Scientist: A lone tryptophan sits among the leucines of a helix at this site, which also takes in several aspartates. The target is a polymerase nucleotidyl transferase domain-containing protein from Nocardioides, and the binder is a 94-residue minibinder.

Target sequence: MTGKRARVLEPETFSGAGPRAEALLRHRDEVLDVVQSYGGRDVHVFGSVARGTDHDGSDIDLVFFEDRPVSLLASLWMHRQLNEILGASVDVFAAGELPPRTLDAIAPDAVLL

Starting binder: DKDIELARKLVAQLIYRHFRRFFKLEPYGFEDDFTEALEKAMKKLSKEAKEYPGEPFAEPIKKYITAIEKILEESKNGSPEDIYKKMMKLLEEQ

Modelled complex:
């Protein structure tokens, strides 16, 4: 039992120890459910939380992928729900609405939630 | 009134997200004009709000957007920070 715990989660999913990382991990399933309810998938963390440099004042930066454009109203509702769940400033972006240069610049930081 | 408060919150969130998008993505090469991009987003919100006839907040949203568009027109040479502060002050006074 001891020492043989599966390591699947570490190499394939986001992990972190800062206060925003801990909040995000505590509410991971709830965050994924909200994004999915608006048609998003494959939520990635970027920015300070993904780099492991987050602190109490840090934003939580998320990007998700969608097959169809998410309406502006849906995006605003999603953003409100995520801020409420995480108790922090959350910036959530739809990948399809970002300029390709912006996505390319985010990609090195991005980690699957 | 819950519908007016909801409309105010949605408009405030749009402005906040746009302000955050501008500064969050600027280091990644985001170069869109802040005022023009926000005007487009506000137009989209107004149009989408009309398409949800079961939602009573469409008319309050339109009124907030009209007032804020006036601020954007008057503040074309202002910094995004100053414009953001003016818009948020307007929303607090409502």
């Amino acid at each position: 039992m001891t020492g043989k715990r599966a390591r699947v989660l570490e190499p394939e999913t986001f992990s972190g120890a800062g206060p925003r990382a801990e909040a995000l991990l505590r509410h991971r399933d709830e965050v994924l459910d909200v994004v999915q309810s608006y048609g998003g998938r494959d939520v990635h963390v970027f920015g300070s939380v993904a780099r492991g440099t987050d602190h109490d004042g840090s934003d939580i930066d998320l990007v998700f992928f969608e097959d169809r454009p998410v309406s502006l109203l849906a995006s605003l509702w999603m953003h409100r729900q995520l801020n409420e769940i995480l108790g922090a400033s959350v910036d959530v972006f739809a990948a399809g609405e970002l300029p390709p240069r912006t996505l390319d610049a985010i990609a090195p930081d991005a980690v699957l939630l | 009134d819950k519908d007016i408060e909801l409309a105010r919150k949605l408009v405030a969130q749009l402005i906040y997200r746009h302000f955050r998008r501008f500064f969050k993505l600027e280091p990644y090469g985001f170069e869109d004009d802040f005022t023009e991009a926000l005007e487009k987003a506000m137009k989209k919100l107004s149009k989408e709000a009309k398409e949800y006839p079961g939602e009573p907040f469409a008319e309050p949203i339109k009124k907030y957007i009209t007032a804020i568009e006036k601020i954007l027109e008057e503040s074309k040479n202002g910094s995004p920070e100053d414009i953001y502060k003016k818009m948020m002050k307007l929303l607090e006074e409502q």

How do they meet?

Colleague: The binder's first helix runs from the target's W77, L76 and H79 to its acidic D59, D61 and D91. The following loop reaches the target's A105 and I106, and the second helix covers its L72 and L73. All structures and binding effects here are computed rather than measured, and may be mistaken.

Scientist: What happens with L10→I, Q13→N, L14→M and L25→S in the binder's first helix?

Colleague: Predicted binding is greatly reduced. Originally, the binder's L10, Q13 and L14 surround target L76, Q13 hydrogen-bonds to target H79, and L25 rests against target F93 and T102. The mutant cannot be placed reliably. Shorter side chains at 13 and 25 may fail to reach their partners, but no single change can be blamed.

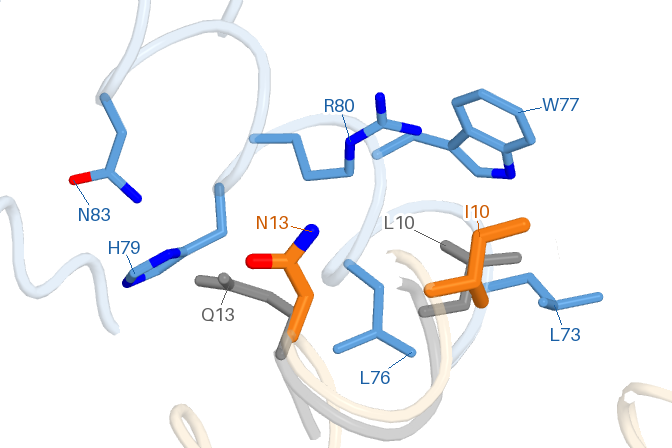
Binder changes Q13→N and L10→I, laid onto the earlier pose near target L73, L76, W77, H79, R80 and N83, with old side chains gray, new ones orange and target residues blue. Throughout, dashed lines are the polar contacts of just the one model drawn; a bond that most other predictions lack is treated as absent in the text.

Scientist: From the start again, what about L14→Y, R21→H, K24→F and E48→I?

Colleague: This mutant is expected to be a much weaker binder, and its position is uncertain. In the starting binder, L14 touches target L72 and L76, and K24 forms salt bridges with target D59 and D61. Binder R21 and E48 hydrogen-bond to the target's backbone, the first at E97 and the second at L72 and L73. Phenylalanine and isoleucine cannot make such polar links, which may explain part of the loss.

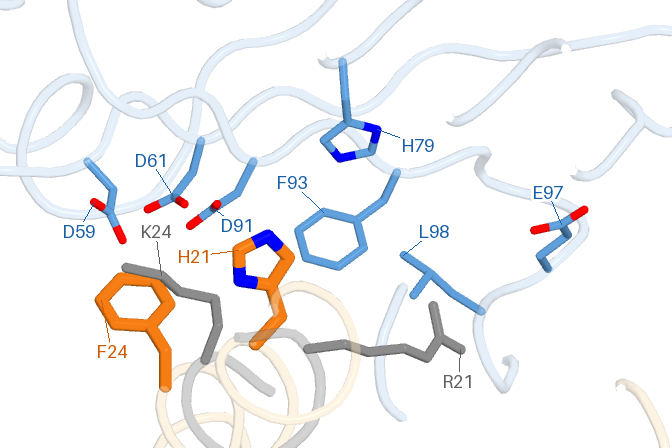
Binder changes R21→H and K24→F, with target D59, D61, D91, F93 and E97.

Scientist: And A49→V alone, in the second helix?

Colleague: Predicted binding is reduced. The alanine only grazes target L73, and valine makes no lasting contact. Binder L45 also loses target L76, and binder R21 loses its backbone hydrogen bond. Valine branches close to the backbone and suits helices less well, so it may disturb the fit.

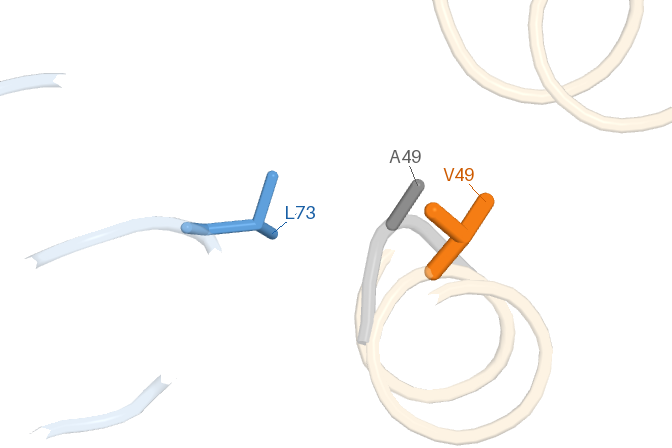
Binder change A49→V beside target L73.

Scientist: What does R21→E do in the first helix?

Colleague: It sharply reduces predicted binding, leaving no dependable pose. Glutamate cannot donate arginine's hydrogen bond to the backbone of target E97. Probably more important, it brings a negative charge toward an already acidic surface.

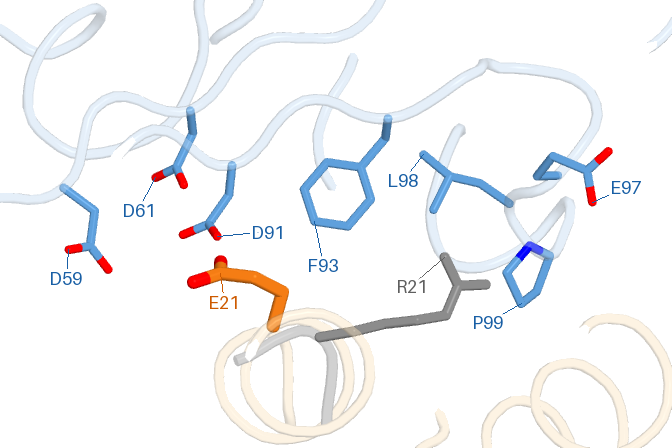
Binder change R21→E, with target D59, D61, D91, F93 and E97.

Scientist: Suppose the changes are R17→Y, R20→H, F30→Y and K44→V.

Colleague: A much weaker binder is expected, with no trustworthy placement. Beforehand, binder R17 hydrogen-bonds to target S75 and leans on H79, while binder R20 pairs with target D59 and D91. Binder K44 touches target L72, and the loop's F30 has no steady partner. Losing the salt bridges is a plausible cost, though these changes cannot be separated.

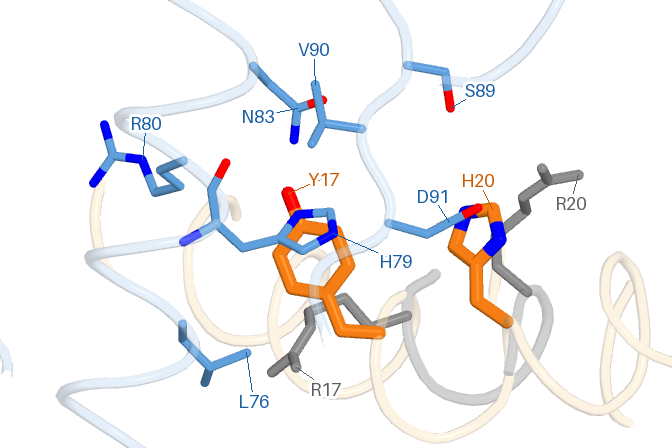
Binder changes R17→Y and R20→H, laid onto the earlier pose near target L76, H79, S89 and D91.

Scientist: How does R17→M compare with the start?

Colleague: Predicted binding is improved, making this the best design so far. Methionine gives up the hydrogen bond to target S75 but lies against both L76 and H79. Its flexible, nonpolar chain seems to suit that face of the target helix. Elsewhere, binder F30 gains contact with target P99, and binder R21 loses its bond to target E97, so that bond appears dispensable.

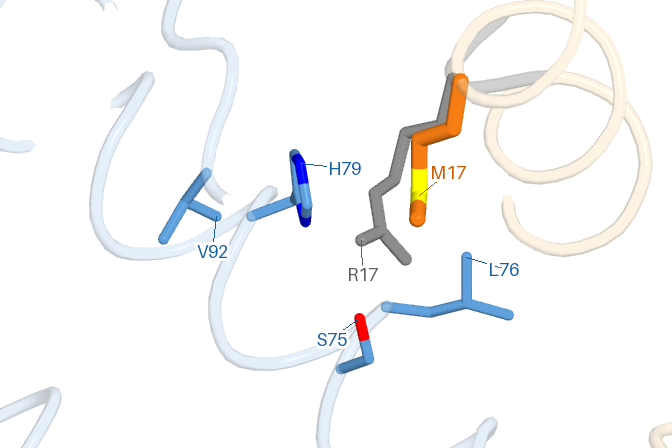
Binder change R17→M among target S75, L76, H79 and V92.

Scientist: Working from that design, what about M17→A?

Colleague: Predicted binding is reduced by a wide margin, and the mutant has no reliable pose. Alanine's methyl group is probably too short to cover target L76 and H79 as methionine does.

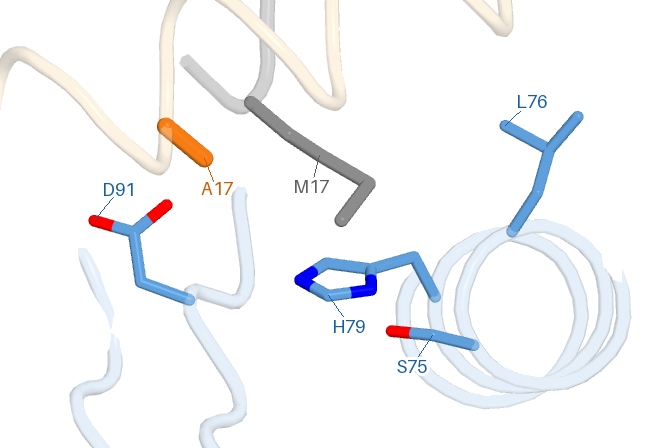
Binder change M17→A, with target S75, L76, H79 and D91.

Scientist: Keeping M17, what does L14→F do a helical turn away?

Colleague: That mutant is expected to be a far weaker binder. The leucine fits against target L72 and L76, whereas the phenylalanine version cannot be positioned with confidence. Both are hydrophobic, so the rigid, larger ring may simply be too bulky.

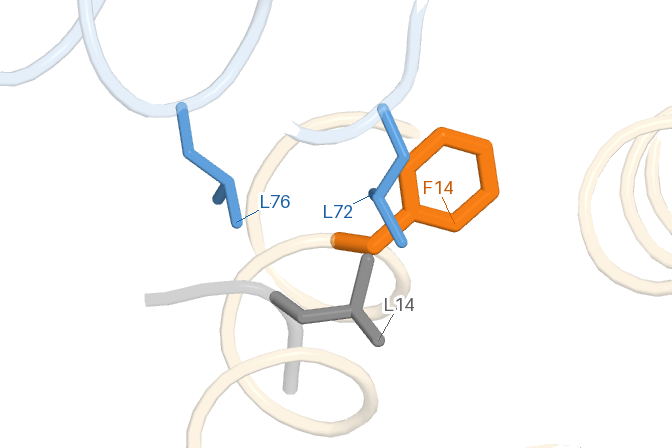
Binder change L14→F next to target L72 and L76.

Scientist: What about Q13→E together with Y28→R, F30→A and E31→K in the loop?

Colleague: Together they reduce predicted binding. In the best design so far, binder Y28 lies against target F46, A105 and I106 and hydrogen-bonds to D109. Binder F30 covers target P99 and T102, and binder E31 pairs with target R101. All those contacts disappear. Binder E13 still touches target L76 but loses the hydrogen bond to its backbone. A new salt bridge from binder K24 to target D91 apparently cannot compensate.

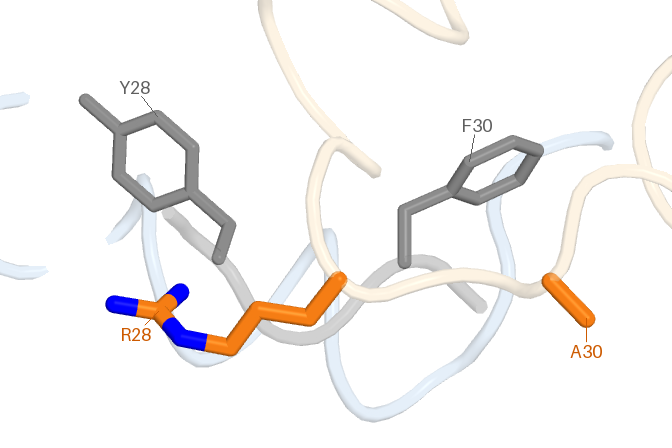
Binder changes Y28→R and F30→A, with the old binder laid onto the new pose.

Scientist: In the second helix, how does K44→Q fare?

Colleague: Predicted binding is essentially unchanged, so lysine stays. Either side chain rests on target L72, suggesting that this contact uses the carbon chain and has little need of the charge.

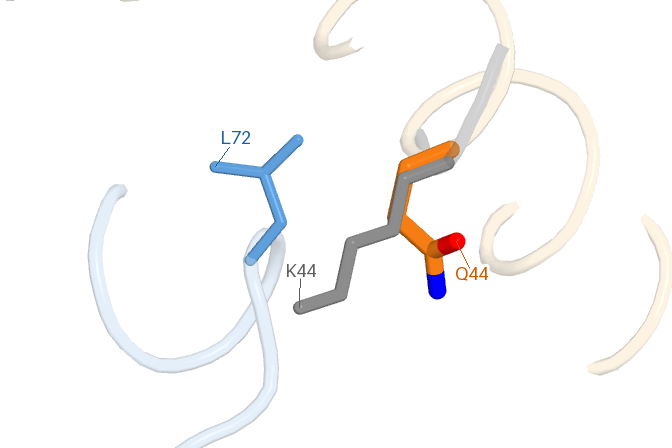
Binder change K44→Q beside target L72.

Scientist: And next door, L45→I?

Colleague: It is expected to bind about equally well, and is not carried forward. Leucine touches target L73 and L76, while isoleucine touches L72 and L73. That looks like an even trade within one hydrophobic patch.

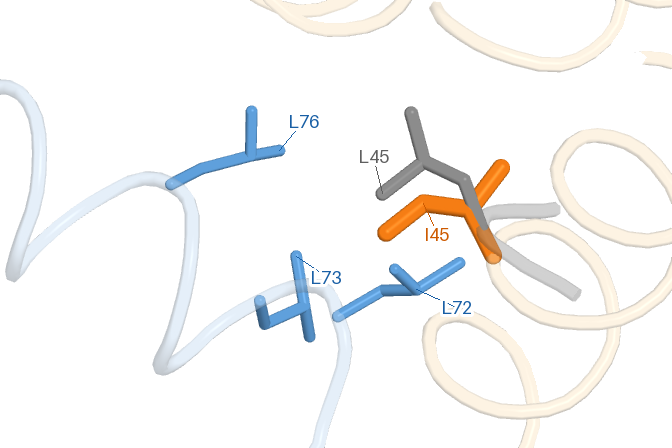
Binder change L45→I, with target L72, L73 and L76.

Scientist: What comes of G29→W in the loop?

Colleague: It leaves predicted binding about the same, so glycine stays. Glycine only brushes target R101 and T102, whereas tryptophan settles against L98 and T102, and binder L10 picks up target L73. However, binder Y28 loses target I106 and binder F30 loses target P99. The gains and losses may cancel.

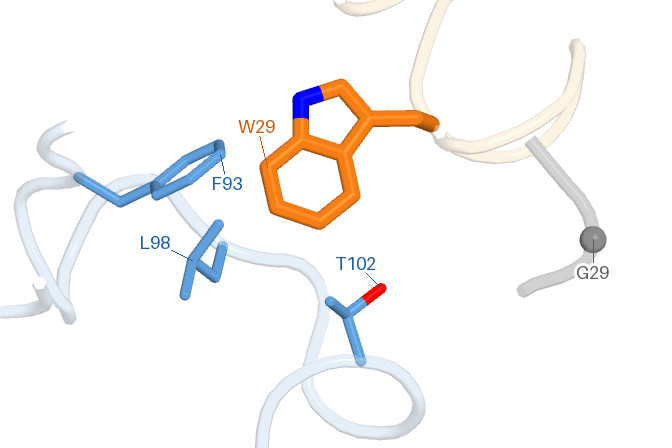
Binder change G29→W near target F93, L98 and T102, with the old binder laid onto the new pose.

Scientist: Back in the first helix, what about R20→Y?

Colleague: A weaker binder is expected. Arginine forms salt bridges with target D59 and D91, while tyrosine finds no steady partner. Binder K24 gains a bridge to D91, yet this acidic patch still seems to favor a positive charge at binder position 20.

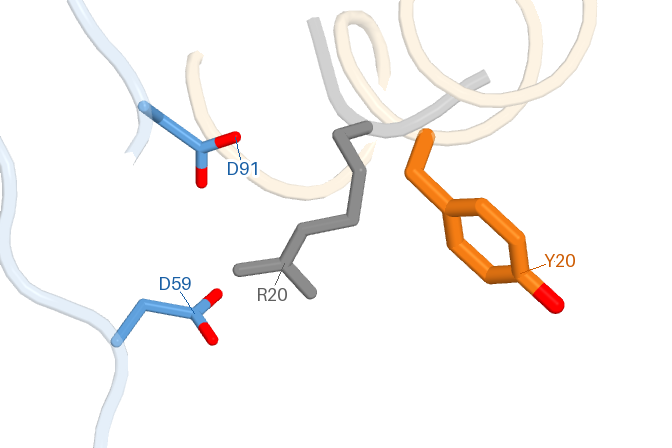
Binder change R20→Y, with target D59 and D91.

Scientist: What if Q13→E, M17→A, F30→A and D32→I are combined?

Colleague: Predicted binding is reduced. Binder E13 trades target L76 for a salt bridge with R80, while binder A17 loses methionine's contacts. Binder A30 keeps target T102 but not P99, and position 32 has no steady contact either way. Binder Y16 also loses its hydrogen bond to target S89. The drop is smaller than with M17→A alone, perhaps cushioned by the R80 bridge or a new one from binder K24 to target D91.

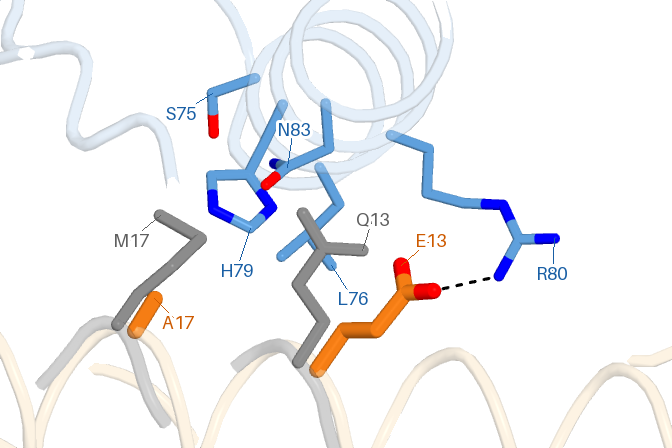
Binder changes Q13→E and M17→A, with target S75, L76, H79, R80 and N83.

Scientist: How about R21→K, still on the design carrying only R17→M?

Colleague: This is expected to be a stronger binder, and becomes the best design so far. Both side chains are positive and touch target F93, so the visible differences lie elsewhere. Binder Q13 gains hydrogen bonds to target H79 and R80, and binder Y16 meets H79, although binder L14 loses target L76. Lysine may let the helix seat more favorably.

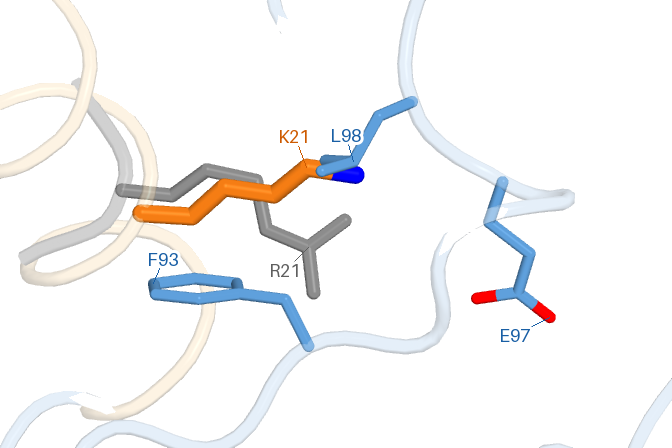
Binder change R21→K near target F93, E97 and L98.

Scientist: With K21 kept, what do L6→F, E31→K, A41→N and P53→S do?

Colleague: They improve predicted binding and are kept, though the contacts don't explain why. In the first helix, F6 only skims target W77, where leucine makes fuller contact. In the second, position 41 grazes target L72 before and after. Binder positions 31 and 53 have no steady target contact in either design, and binder F57 loses target L73. No single change can take the credit.

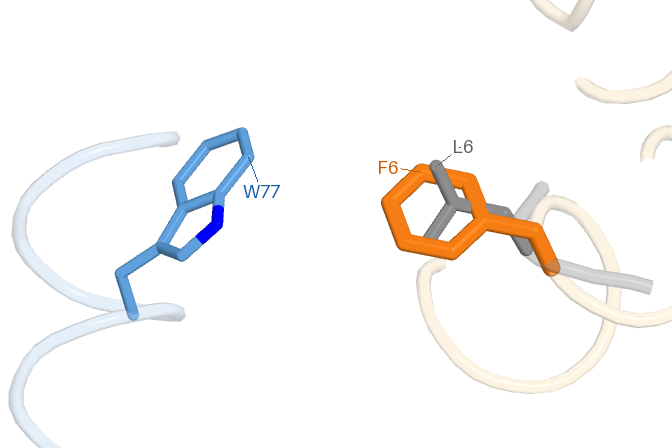
Binder change L6→F beside target W77.

Scientist: Which design is best overall?

Colleague: That one, carrying L6→F, R17→M, R21→K, E31→K, A41→N and P53→S. Its predicted binding is greatly improved over the start, and its interface is modelled with confidence.

Final binder: DKDIEFARKLVAQLIYMHFRKFFKLEPYGFKDDFTEALEKNMKKLSKEAKEYSGEPFAEPIKKYITAIEKILEESKNGSPEDIYKKMMKLLEEQ

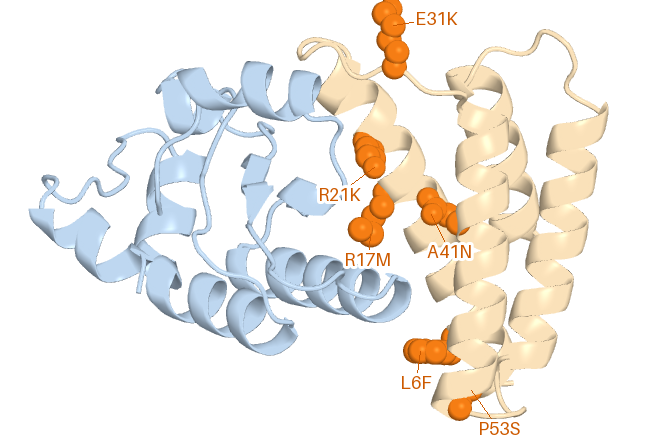
The whole final complex, with the target pale blue, the binder pale orange and side chains that differ from the start as orange spheres.

Scientist: So what does this target want from a binder?

Colleague: The predictions favor well-fitted nonpolar cover for the target's L72, L73 and L76, from binder leucines at 10, 14 and 45, methionine at 17 and tyrosine at 52. Isoleucine at 45 and glutamine at 44 are tolerated. Hydrogen bonds border that patch, from binder Q13 to target L76 and H79, binder Y16 to target S89, and binder E48 to the target backbone at L72 and L73.

Toward the target's D59, D61 and D91, they favor positive side chains, with binder R20 and K24 making salt bridges and lysine nearby at 21. Beyond that, binder L25, Y28 and F30 offer hydrophobic and aromatic surfaces to target F46, F93, P99 and I106, though these positions are changed only in combinations.

On the binder, the predictions argue against a negative charge at 21, tyrosine in place of the arginine at 20, an aromatic ring at 14, a side chain as short as alanine at 17, and valine at 49.